Client: The target is immunity protein 26 of a polymorphic toxin system from Actinomycetes, possibly just one domain of it.

Target sequence: MVRQRPKLGDVFVVPLDDGKFGVGQVVGTYGKESYFFAIFDVVIPLEHANRQAVEAVDRPVLFLALSMDAKLYAGHWRVVGQEPVPPEVPLPAYKEAVGSPPNFEVVDYSGTRRRPATAAEAHTLPNRKVVAPVRVEKALRAHLGLEPWLDAFNELRPEGRATTADLFNRR

Starting binder: GEKLYPRDEAEVYIFQFVADLFEENNESVEDVGVTSEELREYVRRFFSKPSKGLWTYEDQLALARKIKAEIRKDHQ

Modelled complex:
């Protein structure tokens, strides 16, 4: 059964060669068509996929990508459960140019919170980018040595990226 | 199998399938100089003729391949 729309917390499996699976979770949304996927640093065997997949949400986040749901729609990635999103998922923050001439704002992962950017933030924060789900799948395969690592995969790693929590929450 | 999809739903996913087809070859539509808005226009162009409004997954994928080929021809 092909899932029409993924929901927050949906846990899904990403097929790998040799009957093994990667695991991801829908950890946020942006607009009507875009989703944040966390890919966890875990590989599970086929015979245990559903049972082990939902436990994987506590594993380290390997990749965190703003993407779209074509692989879920097509049934290539398959939802196998739903779990609360861990609060430690490092959802990013971005800059956006506003106006003409442009000023920059800091924008949270969902687009709902905004504030003026400092000059340093305007210089260093990334623009929002939506990536195709195949890039996420190929990055996971490259991480596991199944194909070459490409420079385009580097931006999928959450390390070193500014987060919504750091830029909008008091902590 | 034989699930049929409304035209407006199919159109949304054909856009994504084209992007994925480029990524399967270690490219992006951006690498070939096509913006997201231009890609939507390519998709819309192939929907310019009336159709039944219901599509199989294979119909959508076949159209995505044709669109990728047209983009490749235009942007070589």
């Amino acid at each position: 059964m092909v899932r029409q729309r993924p929901k927050l917390g949906d846990v899904f499996v990403v097929p790998l060669d040799d009957g093994k699976f990667g695991v991801g979770q829908v950890v946020g949304t942006y607009g009507k068509e875009s989703y944040f996927f966390a890919i966890f640093d875990v590989v599970i065997p086929l015979e245990h996929a559903n049972r082990q997949a939902v436990e994987a949400v506590d594993r380290p986040v390997l990749f965190l990508a703003l993407s779209m749901d074509a692989k879920l729609y097509a049934g290539h990635w398959r939802v196998v459960g739903q779990e609360p999103v861990p609060p430690e998922v490092p959802l990013p923050a971005y800059k956006e140019a506003v106006g003409s001439p442009p000023n920059f704002e800091v924008v949270d992962y969902s687009g709902t919170r905004r504030r003026p950017a400092t000059a340093a933030e305007a210089h260093t924060l990334p623009n929002r980018k939506v990536v195709a789900p195949v890039r996420v799948e190929k990055a996971l395969r490259a991480h596991l040595g199944l194909e070459p690592w490409l420079d385009a995969f580097n931006e999928l790693r959450p390390e070193g990226r500014a987060t919504t929590a750091d830029l909008f929450n008091r902590r | 199998g034989e699930k049929l999809y409304p035209r407006d739903e199919a159109e949304v996913y054909i856009f994504q399938f084209v992007a994925d087809l480029f990524e399967e070859n270690n490219e992006s539509v951006e690498d070939v100089g096509v913006t997201s808005e231009e890609l939507r226009e390519y998709v819309r162009r192939f929907f310019s003729k009336p159709s039944k409004g219901l599509w199989t997954y294979e119909d959508q994928l076949a159209l995505a391949r044709k669109i990728k080929a047209e983009i490749r021809k235009d942007h070589q």

Consultant: All structures and binding outcomes here are computed predictions, and none comes from measurement.

Client: What happens with K3M, Q16N, E23A and E24R in the binder?

Consultant: Predicted binding is greatly reduced, and no reliable pose emerges. In the starting binder's first helix, Q16 hydrogen-bonds to the backbone of target D69 and A70, E23 forms a salt bridge with target R135, and E24 rests on target V134. Asparagine may fall short and alanine cannot pair charges, but neither change is isolated.

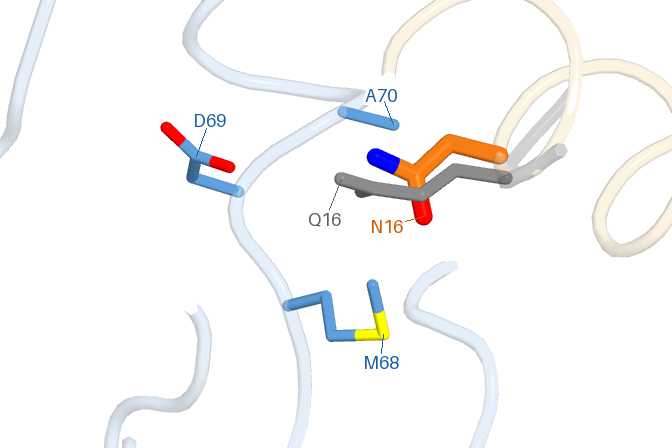
Q16N is overlaid on the starting pose near target M68, D69 and A70, with the old side chain gray, the new one orange and target residues blue. Each close-up shows one of several predicted models, with close polar atoms joined by dashes; the discussion ignores those that don't recur across predictions.

Client: And E9I, V12I, D20M and E41A?

Consultant: A large predicted gain makes this the incumbent. In the first helix, I9 keeps its contact with target Y73, and both isoleucines reach target R3. M20 trades aspartate's hydrogen bond to the target V134 backbone for packing against K71, P133 and V134, while A41 stays off the interface. Added nonpolar contact plausibly helps, though the credit is shared.

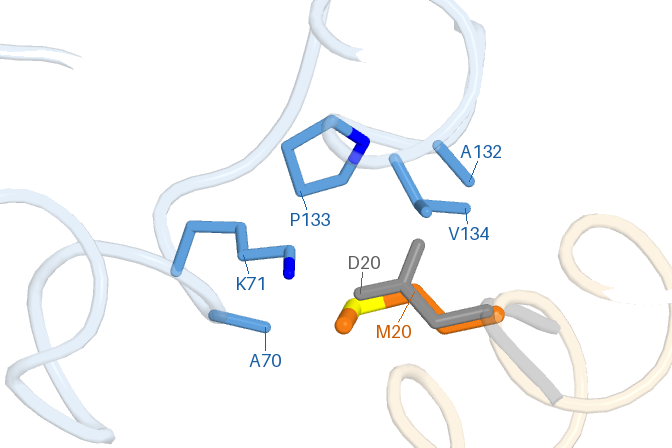
D20M is shown with target A70, K71, A132, P133 and V134.

Client: What about K3G, L4F, F17M and E23Q?

Consultant: This variant is predicted to bind far worse, with no dependable pose. In the incumbent, first-helix F17 lies against target A70 and Y73, while loop residues K3 and L4 sit by target M1. Losing the ring or E23's charge could each matter.

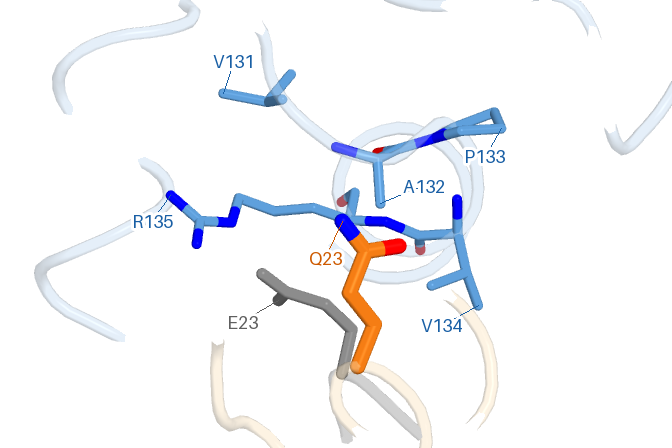
E23Q is overlaid on the incumbent's pose beside target V131 through R135.

Client: How do Y5L and Q60R fare?

Consultant: They bring a large predicted loss. Third-helix R60 keeps glutamine's hydrogen bond to target Y73 but not its packing. Loop residue L5 and neighboring I9 also lose touch with Y73, suggesting that this ring needs close company.

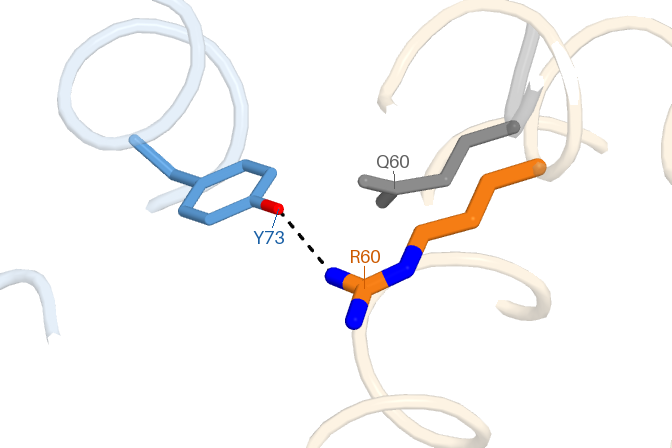
Q60R is shown with target Y73.

Client: What do A10M and E24Q do?

Consultant: Predicted binding drops sharply, and the pose is uncertain. In the incumbent's first helix, A10 only grazes target Y73, and E24 skims target V134 and K138. Crowding or lost charge attraction is possible, but such faint contacts explain little.

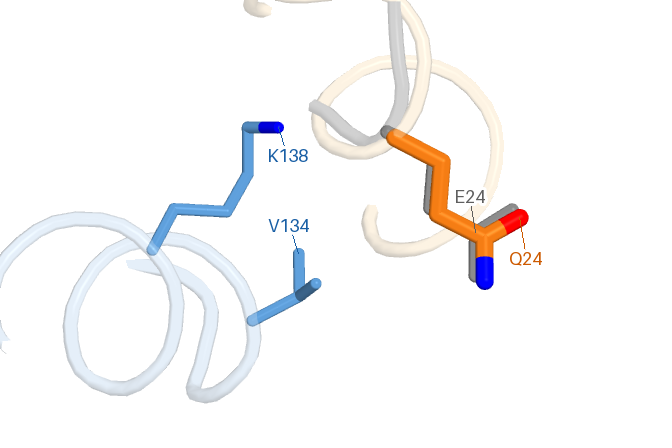
E24Q is overlaid on the incumbent's pose near target V134 and K138.

Client: And K3Y with Y13I?

Consultant: The pair is predicted to bind much worse, and the binder shifts. First-helix Y13 hydrogen-bonds to target R3 and D69 and also touches A70 and Y73. Isoleucine, lacking the ring and hydroxyl, retains only Y73. Binder Y3 also loses lysine's contact with target M1.

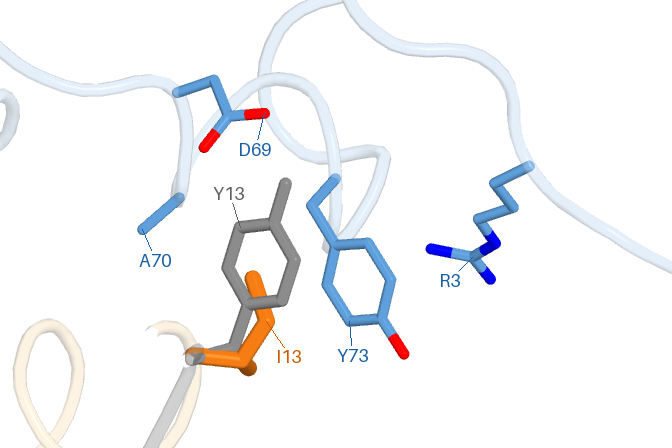
Y13I is shown with target R3, D69, A70 and Y73.

Client: What about Q16W with Q60R?

Consultant: Predicted binding is much reduced. W16 reaches target V130, V131 and A132 but gives up the backbone hydrogen bond to A70, while R60 holds on to target Y73. The pose moves, perhaps to accommodate the bulky tryptophan, although R60's part cannot be separated.

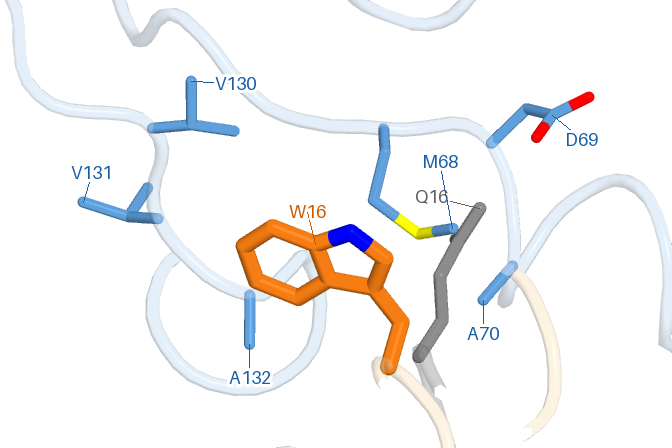
Q16W is shown with target M68, D69, A70, V130, V131 and A132.

Client: How about I9L and F17L?

Consultant: The result is a large predicted loss. L9 leaves target R3 and Y73 for R5, and L17 has no stable contact where phenylalanine met target A70 and Y73. Both remain hydrophobic, so shape seems to matter too.

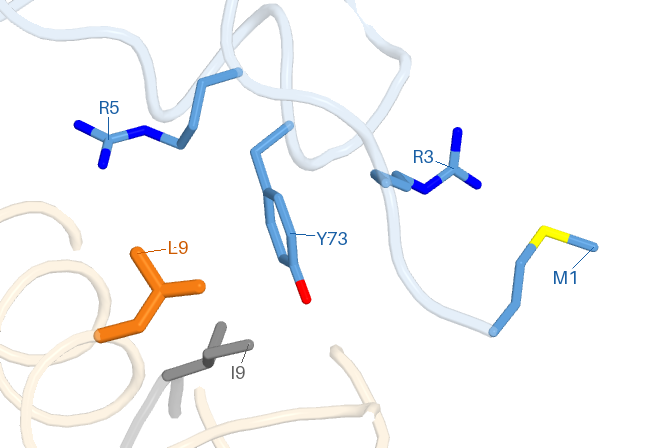
I9L is shown with target M1, R3, R5 and Y73.

Client: And K3R, Y13G, F17Q and E23D?

Consultant: Predicted binding falls steeply, without a trustworthy pose. Two rings that lie against target A70 and Y73 disappear, and glycine may loosen the helix. D23 keeps the charge with less reach toward target R135, but its own effect is unknown.

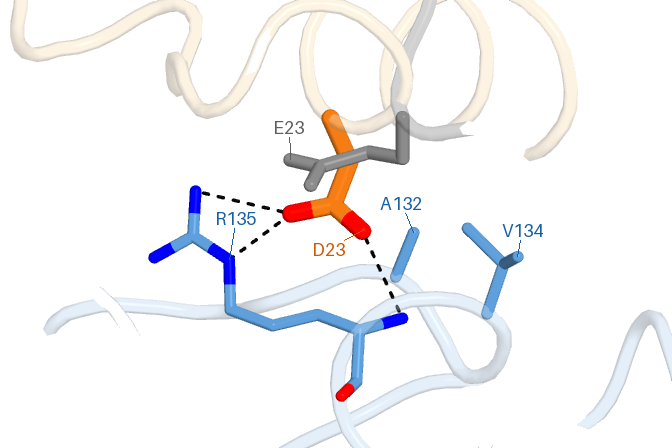
E23D is shown with target A132, V134 and R135.

Client: What comes of A19R and Y57I?

Consultant: Predicted binding is improved, and this becomes the incumbent. First-helix R19 reaches target M68, which alanine did not. Third-helix I57 gives up a hydrogen bond to target H76, keeps A74 and adds Y73. Binder F17 also gains target A74, so snugger packing may contribute, though either change could be responsible.

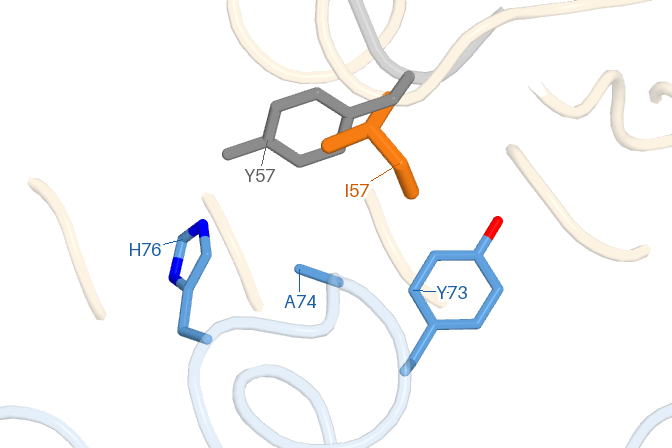
Y57I is shown with target Y73, A74 and H76.

Client: And F47M with S51G?

Consultant: Predicted binding is essentially unchanged, so the incumbent stays. Position 47 in the second helix and position 51 in a loop have no lasting target contact before or after, which probably explains the tolerance.

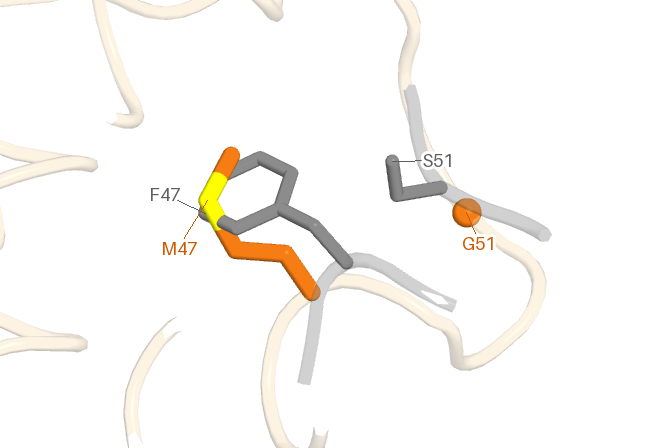
F47M and S51G are shown, with no target residue near enough to draw.

Client: What about I12V, F17Y, M20D and I57Y?

Consultant: Together they are predicted to bind far worse. D20 forms a salt bridge with target K71 but loses methionine's contacts with A70 and P133. Y17 keeps only target A70, Y57 leaves target Y73, and V12 merely brushes target R3. The new charge pair apparently cannot offset the lost packing.

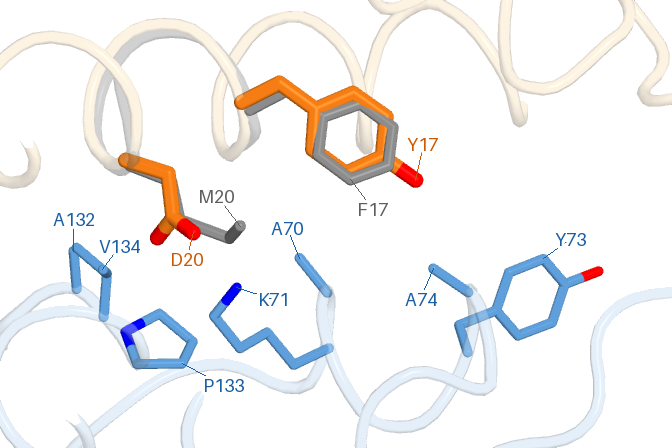
M20D and F17Y are shown with target A70, K71, Y73, A74, A132, P133 and V134.

Client: How do I9L, I12N, E23P and Q60E do?

Consultant: They give a large predicted loss and no credible pose. Proline removes E23's bonds to target R135 and the A132 backbone, and may distort the helix. The other changes alter contacts with target R3 and Y73, so the cause is unresolved.

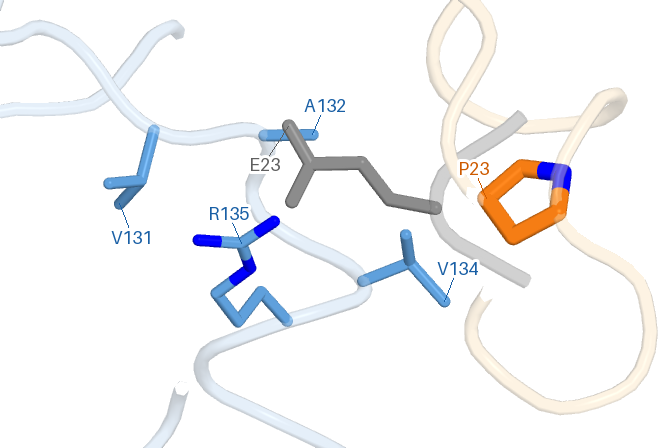
E23P is shown with target V131, A132, V134 and R135.

Client: And A10I, I12F, Q16N and N26K?

Consultant: Predicted binding is greatly reduced, with no settled pose. The incumbent's loop residue N26 hydrogen-bonds to target K138, which a lysine might repel. Shortening Q16 could break its bonds to target D69 and A70, and larger residues at binder positions 10 and 12 might crowd the interface.

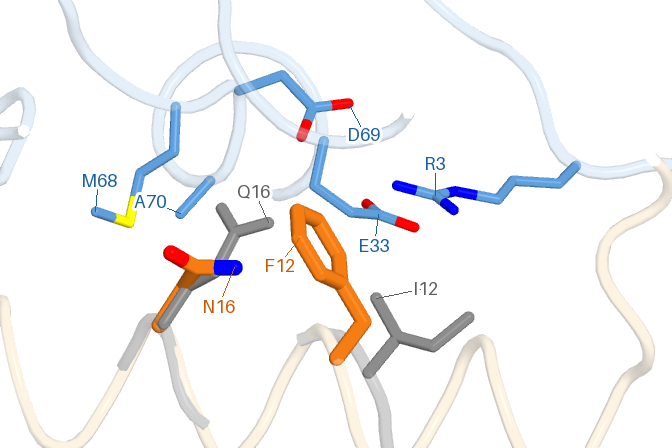
Q16N and I12F are overlaid on the incumbent's pose near target R3, E33, M68, D69 and A70.

Client: What about P6R, A10V, Y13I and F17I?

Consultant: This variant is predicted to bind much worse and lacks a reliable pose. Loop residue P6 touches target M1 in the incumbent. Isoleucines at 13 and 17 probably cannot cover target A70 and Y73 as the rings do, though no single change can be blamed.

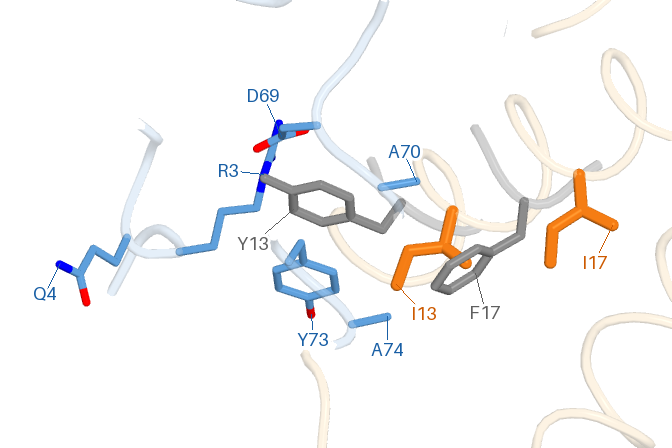
Y13I and F17I are shown with target R3, Q4, D69, A70, Y73 and A74.

Client: Which design comes out best overall?

Consultant: The one carrying E9I, V12I, A19R, D20M, E41A and Y57I. It is predicted to bind far better than the start, with a confidently modeled interface.

Final binder: GEKLYPRDIAEIYIFQFVRMLFEENNESVEDVGVTSEELRAYVRRFFSKPSKGLWTIEDQLALARKIKAEIRKDHQ

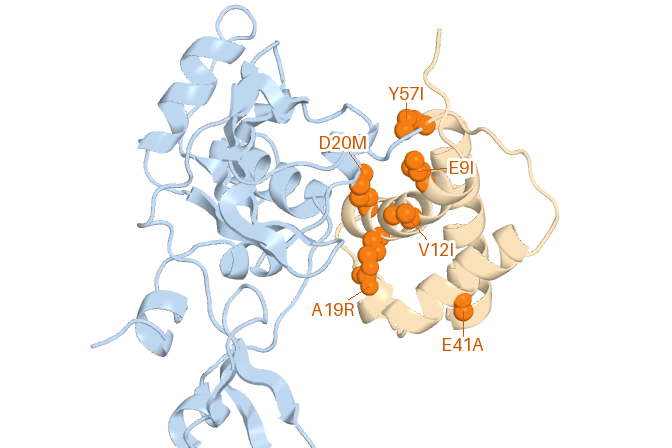
The final complex shows the target in pale blue and the binder in pale orange, with side chains that differ from the start as orange spheres.

Client: So what does this target want from a binder?

Consultant: The predictions favor close packing around target A70, Y73 and A74, supplied by the binder's aromatic Y5, Y13 and F17, together with I9, I57 and Q60. They also favor a flexible nonpolar M20 against target K71, P133 and V134, with I12 on target R3 and the long R19 on target M68.

The favored polar anchors are Y13's hydroxyl toward target R3 and D69, Q16's amide toward D69 and A70, acidic E23 toward R135, neutral N26 toward K138, and Q60 toward Y73.

The predictions argue against replacing the rings at binder positions 13 and 17, resizing Q16, altering E23, enlarging A10, or putting a charge at 20 or 60. Since every variant combines changes, these preferences are inferences, and the best supported is keeping the packing and polar anchors together.